Sequence variants of a nanobody against a DUF3106 protein

The target is a DUF3106 domain-containing protein from Craterilacuibacter, and the sequence used may be just one domain of it. The site is largely helical and mixes hydrophobic side chains with polar and positively charged ones.

Target sequence: MTRRLLLCICLYALQASAGTPASPDWNELAEHERQLLAPLARDWNRYSAPKKQDMLALVPDGVTLPPAKRARLQSKLKRWAELTPAQRQLARQNWRKLQAMSPAQQQYWRQQHTPGSLAPR

Starting nanobody (VHH) sequence: QVKLQESGGGLVQPGGSLRLSCASSVPLIILIGMGWYRQAPGKQRELVAGILNDGTTVYADSVKGRFTISRDDAKNTVFLQMNSLTTEDTAVYYCNAYLYEGGPLRQYWGQGTQVTVSS

Computed backbone of the complex, before any changes:
């Protein structure tokens, strides 16, 4: 089941003919997706397919969150939806980079006393 | 291109408080994180506090319990609340931000704001 096939450039088109929704309507989303995307429910069906794909890439698969964490994630997703397409792409890339950082890498970037502030290599 | 502008510095007596602000020209949620550094005359720039986009924070040992970093994503602004100030906190305070833009990690710096703690 593949949701990653992209729109055809020339016309209006994702490759929706492959039987996989390229632009799922609100009611086609999984329940956990609707819960996290709830702040966007009113606008969702008006989003472009690339915007829907960008937003869905940020939704964790099948995770039940405590109510406070869910509210914080919902607020973040709302702010994400207000970004331009280019800003959303940067935000996704940087979020993935941050999530891939080990504790040692996070410590390194927070301390900032080794890298090229004085002698870049 | 990220532009950062600090404000809130000034002259304060020992034991007093200040709140520094750093406004970003881009939404904070596209960044890896932001931080506050300081540099006293004749000394190297040092980390004061940092906040990553996942909410993780770090503090220098010299400021733990007195300083608090926070962010307001709607205002694209990071704050440093500084309490119980001492003369050793006198420095220029700089805001910075970290971002990947399809290459190596980029850092952006503000112009700095002076904090002077003097009786």
């Amino acid at each position: 089941m593949t949701r990653r096939l992209l729109l055809c450039i020339c016309l209006y088109a994702l490759q929706a003919s492959a039987g996989t929704p390229a632009s799922p309507d609100w009611n086609e989303l999984a329940e956990h997706e609707r819960q996290l995307l709830a702040p966007l429910a009113r606008d969702w069906n008006r989003y472009s397919a690339p915007k829907k794909q960008d937003m869905l890439a940020l939704v964790p698969d099948g995770v039940t969150l405590p109510p406070a964490k869910r509210a914080r994630l919902q607020s973040k997703l709302k702010r994400w939806a207000e970004l331009t397409p280019a800003q959303r792409q940067l935000a996704r890339q940087n979020w993935r980079k941050l999530q891939a950082m080990s504790p040692a890498q996070q410590q390194y970037w927070r301390q900032q006393h080794t890298p090229g502030s004085l002698a870049p290599r | 291109q990220v532009k950062l502008q600090e404000s809130g510095g000034g002259l304060v007596q020992p034991g007093g408080s200040l709140r520094l602000s750093c406004a970003s020209s881009v939404p904070l949620i596209i960044l890896i994180g932001m931080g506050w550094y300081r540099q006293a005359p004749g000394k190297q720039r040092e980390l004061v506090a940092g906040i990553l986009n996942d909410g993780t924070t770090v503090y220098a040992d010299s400021v733990k319990g007195r300083f608090t970093i926070s962010r307001d994503d709607a205002k694209n602004t990071v704050f440093l609340q500084m309490n119980s100030l001492t003369t050793e906190d006198t420095a220029v305070y700089y805001c910075n931000a970290y971002l990947y833009e399809g290459g190596p990690l980029r850092q952006y710096w503000g112009q700095g704001t002076q904090v002077t703690v003097s009786s």

However plausible they seem, all structures and binding effects here are predictions, not measurements. Numbering is sequential along each chain. Substituted residues always belong to the nanobody, and the residues they touch to the target. Each variant is made from and compared with the parent sequence, the best design so far.

Is binding preserved on changing isoleucine 32 to arginine and leucine 52 to alanine? Ile32, in CDR1, rests against target Asn94, Leu98 and Met101, and Leu52, in CDR2, against Leu98. No, predicted binding is greatly reduced. No reliable pose emerges. Adding a charge beside Leu98 while removing hydrophobic cover may be responsible, though the two effects cannot be separated.

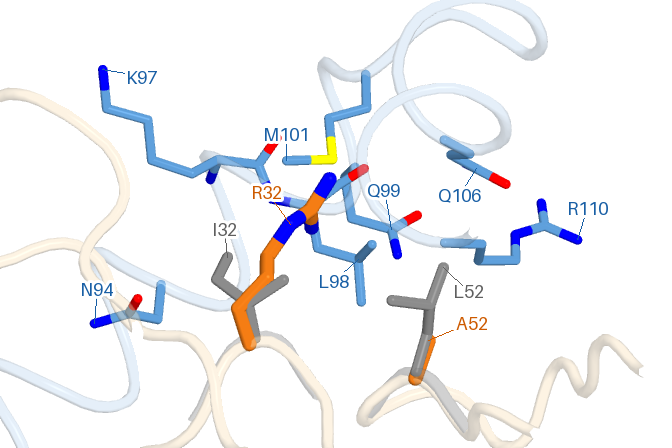
Isoleucine 32 to arginine and leucine 52 to alanine, overlaid on the parent pose near target Asn94, Leu98 and Met101, with old side chains gray, new ones orange and target residues blue. In every panel, a dashed line is a polar contact in that particular model; a bond that most other predictions lack is treated as absent in the text.

Does changing leucine 31 to isoleucine give a tighter or looser binder? This CDR1 residue only grazes target Asn94. Neither: predicted affinity is about the same, and the parent sequence stays. Ile31 makes no lasting contact, so there is probably little to gain or lose.

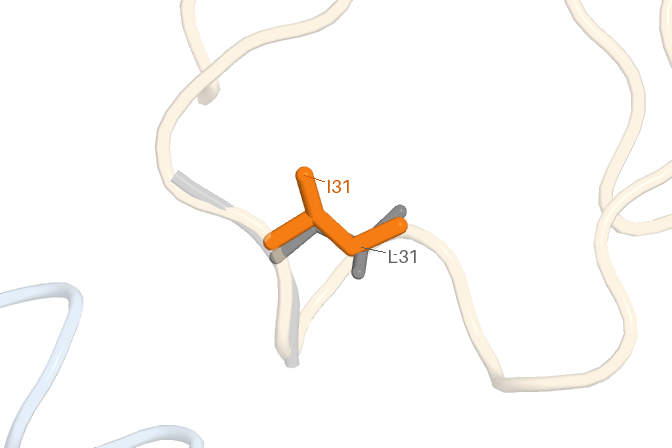
Leucine 31 to isoleucine, with no target residue near enough to show.

Is changing leucine 52 to phenylalanine, against target Leu98, predicted to strengthen or weaken binding? Neither, and the substitution is not kept. Phe52 retains Leu98 and reaches target Trp109 and Arg110, while nanobody Asn53 gains a backbone hydrogen bond to Lys76. The ring seems to fit, but the added contacts bring no clear benefit.

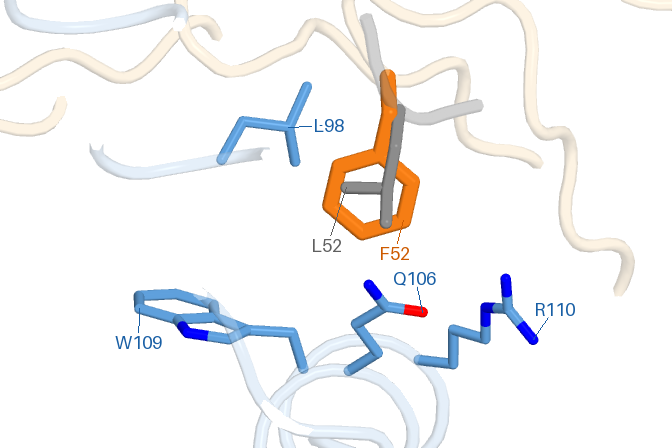
Leucine 52 to phenylalanine, with target Leu98, Trp109 and Arg110.

Would changing leucine 31 to glutamine and isoleucine 32 to leucine make the complex more or less stable? Leu31 brushes target Asn94, and Ile32 meets Asn94, Leu98 and Met101. It is modelled as about equally stable, and neither is kept. Gln31 stays peripheral and Leu32 holds only Leu98. New contacts, from nanobody Ile30 to Leu83 and nanobody Asn53 to Lys76, may compensate.

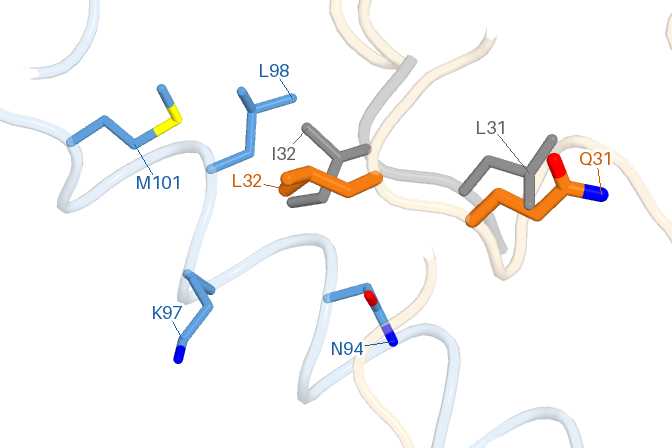
Leucine 31 to glutamine and isoleucine 32 to leucine, with target Asn94, Leu98 and Met101.

What does changing leucine 105 to threonine do to binding? This CDR3 residue lightly touches target Trp109. Predicted binding is essentially unchanged, so leucine stays. Thr105 only skims Lys97, suggesting a peripheral role. Nanobody Ile32 trades Leu98 for Lys97, and nanobody Tyr100 gains Gln93.

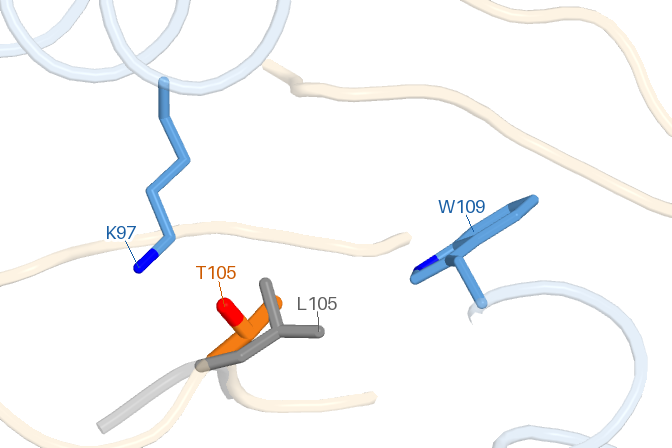
Leucine 105 to threonine, with target Lys97 and Trp109.

Is binding preserved on changing leucine 52 to valine and glutamate 101 to serine? Leu52 lies on target Leu98, while Glu101, in CDR3, hardly reaches Leu90. No, predicted binding is reduced. Ser101 remains marginal, but Val52 has no steady partner and the pose shifts, parting nanobody Ile32 from Leu98 and nanobody Asp54 from Trp95. Valine may fit poorly, although serine could contribute.

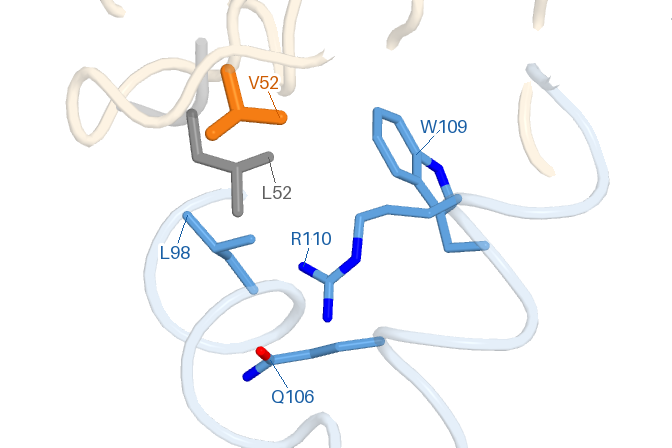
Leucine 52 to valine, with target Leu98, Gln106 and Arg110.

Is the binder tighter or looser after changing aspartate 54 to arginine and tyrosine 100 to asparagine? Asp54, in CDR2, contacts target Trp95 and Leu98. Tyr100, in CDR3, lies against Lys97 and makes a backbone hydrogen bond to Asn94. It is predicted to be far looser, with no dependable pose. Charge reversal near a positively charged site and loss of the aromatic ring are both plausible causes.

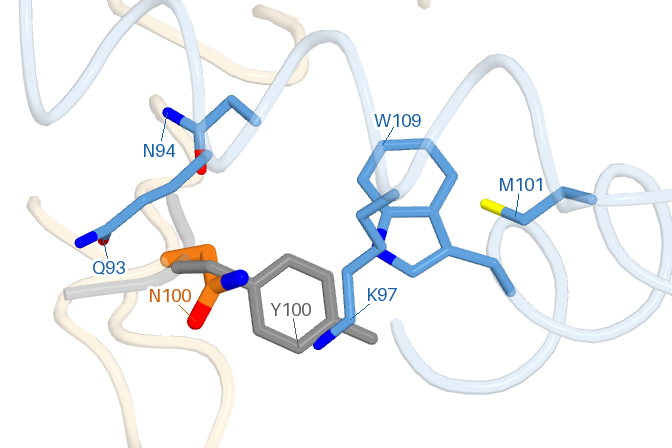
Tyrosine 100 to asparagine, with target Gln93, Asn94 and Lys97.

Does changing leucine 52 to isoleucine, beside target Leu98, strengthen or weaken binding? It is predicted to weaken it. Ile52 touches Arg110 instead, the pose moves, and nanobody Ile32 and Asp54 lose the same contacts as in the valine variant. Isoleucine and valine branch next to the backbone, whereas leucine and phenylalanine do not, so early branching probably suits this position poorly.

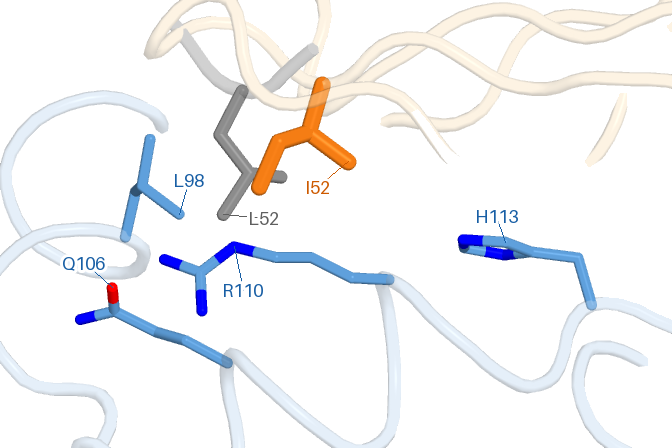
Leucine 52 to isoleucine, with target Leu98, Gln106 and Arg110.

Would changing proline 27 to alanine and isoleucine 32 to threonine make the complex more or less stable? In CDR1, Pro27 sits on target Leu83 and Gln87, and Ile32 on Asn94, Leu98 and Met101. It is computed to be much less stable, and cannot be modelled with confidence. Alanine may loosen the loop and threonine offers less hydrophobic surface, but neither is tested alone.

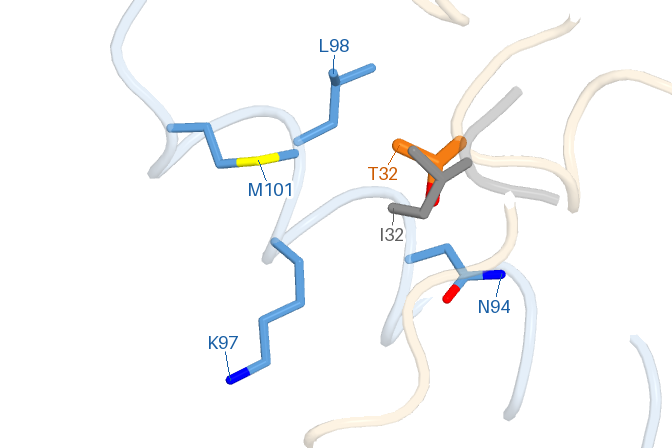
Isoleucine 32 to threonine, with target Asn94, Leu98 and Met101.

How does changing isoleucine 30 to tryptophan affect binding? This CDR1 residue nestles among target Gln87, Leu90 and Ala91, with a backbone hydrogen bond to Asn94. It severely impairs predicted binding. No convincing pose is found, perhaps because the bulky indole cannot fit so close to the helix.

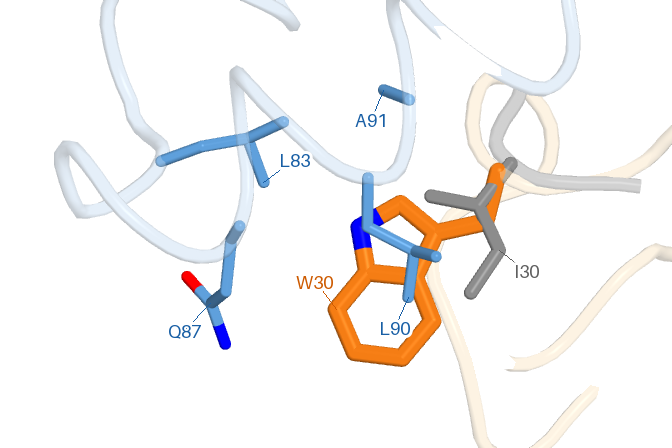
Isoleucine 30 to tryptophan, with target Leu83, Gln87, Leu90 and Ala91.

Is binding preserved on changing leucine 31 to arginine and tyrosine 100 to methionine? Leu31 grazes target Asn94, while Tyr100 engages Asn94 and Lys97. No, predicted binding falls sharply, leaving no trustworthy pose. Methionine may be a poor replacement for a flat ring, or the positively charged target may repel arginine.

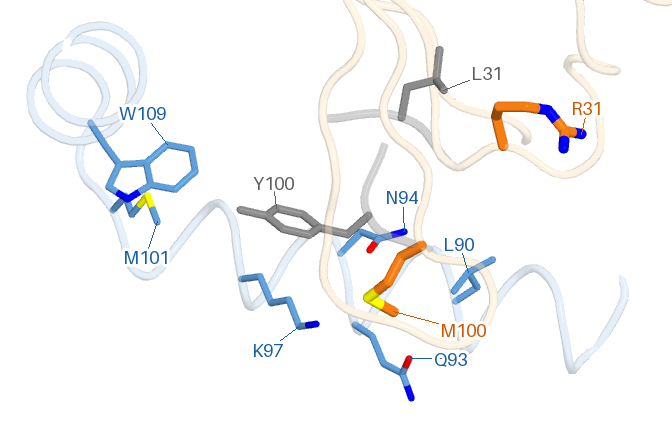
Leucine 31 to arginine and tyrosine 100 to methionine, with target Gln93, Asn94 and Lys97.

Does changing isoleucine 29 to methionine give a tighter or looser binder? This CDR1 residue contacts target Arg79, Trp80 and Leu83. Neither: expected affinity roughly matches that of the parent sequence, which stays. Met29 keeps Arg79 and Trp80 but not Leu83, suggesting some latitude in hydrophobic shape.

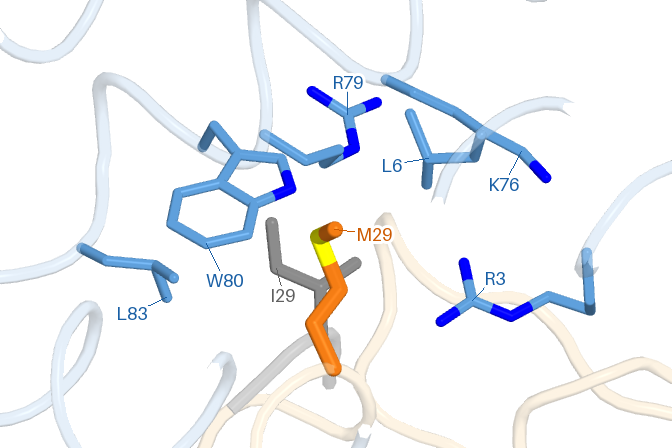
Isoleucine 29 to methionine, with target Arg79, Trp80 and Leu83.

Does changing isoleucine 29 to proline and asparagine 53 to glutamine strengthen or weaken binding? Ile29 covers target Arg79, Trp80 and Leu83, while Asn53, in CDR2, scarcely meets Trp95 and Leu98. The pair is predicted to weaken it. In a shifted pose, Pro29 touches Leu58 and Gln53 hydrogen-bonds to Arg92. Proline's constrained backbone may reshape CDR1, though glutamine could also play a part.

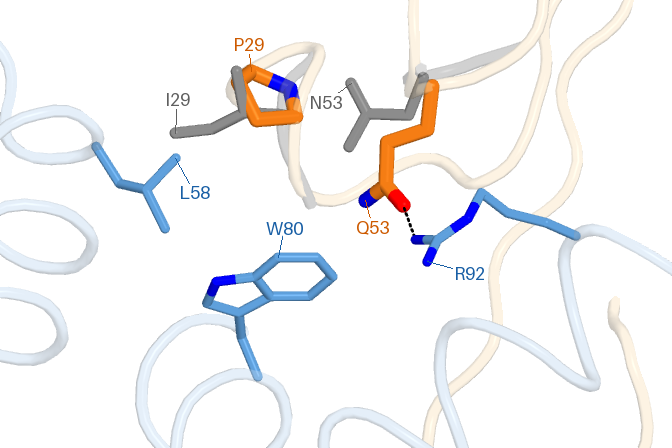
Isoleucine 29 to proline and asparagine 53 to glutamine, with the parent overlaid on the new pose near target Leu58, Trp80 and Arg92.

Would changing asparagine 53 to leucine, at the fringe of target Trp95 and Leu98, make the complex more or less stable? It is predicted to be more stable, and this variant becomes the parent sequence. Leu53 settles against Asn94 and Trp95, probably because a hydrophobic side chain suits the tryptophan ring better than an amide does. Nanobody Ile32 gains contact with Lys97 and a backbone hydrogen bond to Asn94, and nanobody Asp54 gains one to Arg72.

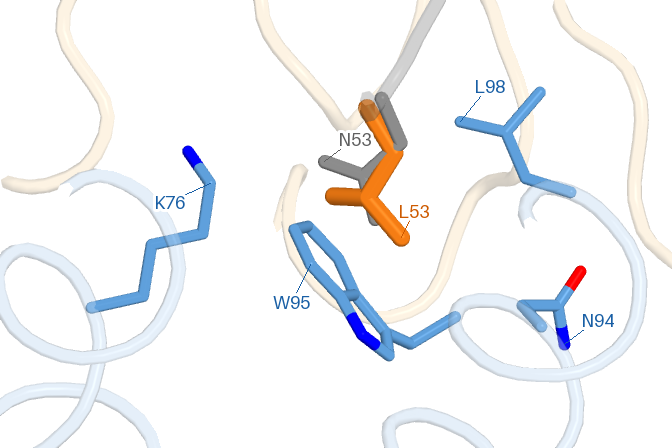
Asparagine 53 to leucine, with target Asn94, Trp95 and Leu98.

What does changing tyrosine 100 to glutamine do to binding? Tyr100 now lies against target Gln93 and Lys97, keeping its backbone hydrogen bond to Asn94. It greatly impairs predicted binding. Gln100 touches and hydrogen-bonds to Lys97 alone. Nanobody Ile32 loses its Asn94 hydrogen bond and Leu98 contact, and nanobody Leu52 loses Gln106. The tyrosine ring thus seems to brace the surrounding interface.

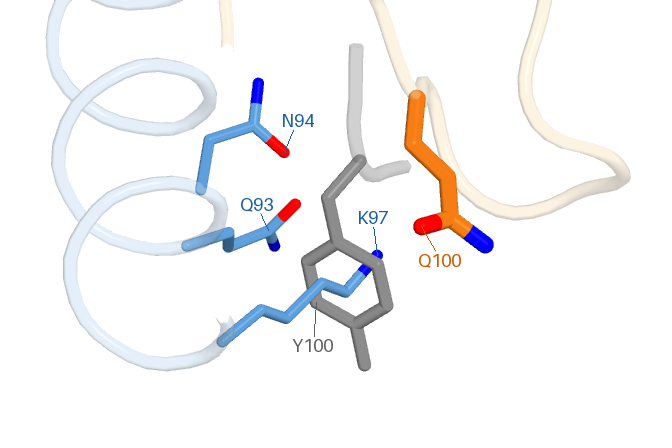
Tyrosine 100 to glutamine, with target Gln93, Asn94 and Lys97.

Is binding preserved on changing isoleucine 29 to valine and glutamine 107 to glutamate? Ile29 contacts target Arg79, Trp80 and Leu83, and Gln107, in CDR3, touches His113. Predicted binding is preserved and improved, and both substitutions are kept. Val29 retains those partners and adds Lys76. Glu107 hydrogen-bonds to His113 and reaches Leu118, although nanobody Ile32 loses its backbone hydrogen bond to Asn94. Valine may fit more neatly and glutamate may complement the positively charged site, but neither can be credited alone.

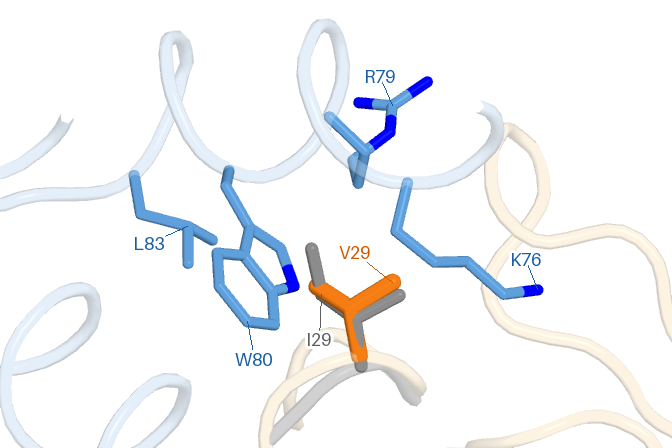
Isoleucine 29 to valine, with target Lys76, Arg79, Trp80 and Leu83.

The best design combines isoleucine 29 to valine, asparagine 53 to leucine and glutamine 107 to glutamate. It is predicted to bind far better than the starting nanobody, with moderate confidence in the modelled interface.

Final sequence: QVKLQESGGGLVQPGGSLRLSCASSVPLVILIGMGWYRQAPGKQRELVAGILLDGTTVYADSVKGRFTISRDDAKNTVFLQMNSLTTEDTAVYYCNAYLYEGGPLREYWGQGTQVTVSS

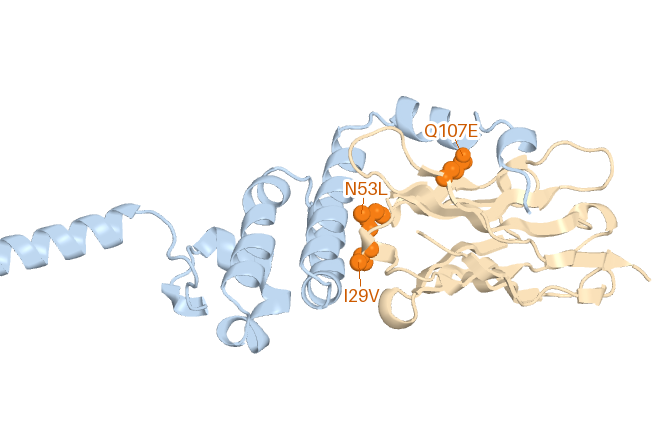
The whole final complex, with the target pale blue, the nanobody pale orange and the substituted side chains as orange spheres.

What does this target want from a binder? The predictions favor compact hydrophobic residues in CDR1: Pro27, Val29 and Ile30 around target Leu83, and isoleucine or leucine at 32 against target Leu98. In CDR2 they favor leucine or phenylalanine at 52 and leucine at 53, beside target Leu98 and Trp95 respectively. In CDR3 they favor the ring of Tyr100 against target Lys97. Acidic side chains also appear to suit the site: in the final model, nanobody Asp54 and Asp73 form salt bridges with target Lys69 and Lys76, and nanobody Glu107 bonds to target His113.

The predictions argue against tryptophan at nanobody position 30, early branching at 52 and replacing Tyr100. Less certainly, since these come only in pairs, they disfavor alanine at 27, proline at 29, polar residues at 32 and added arginines.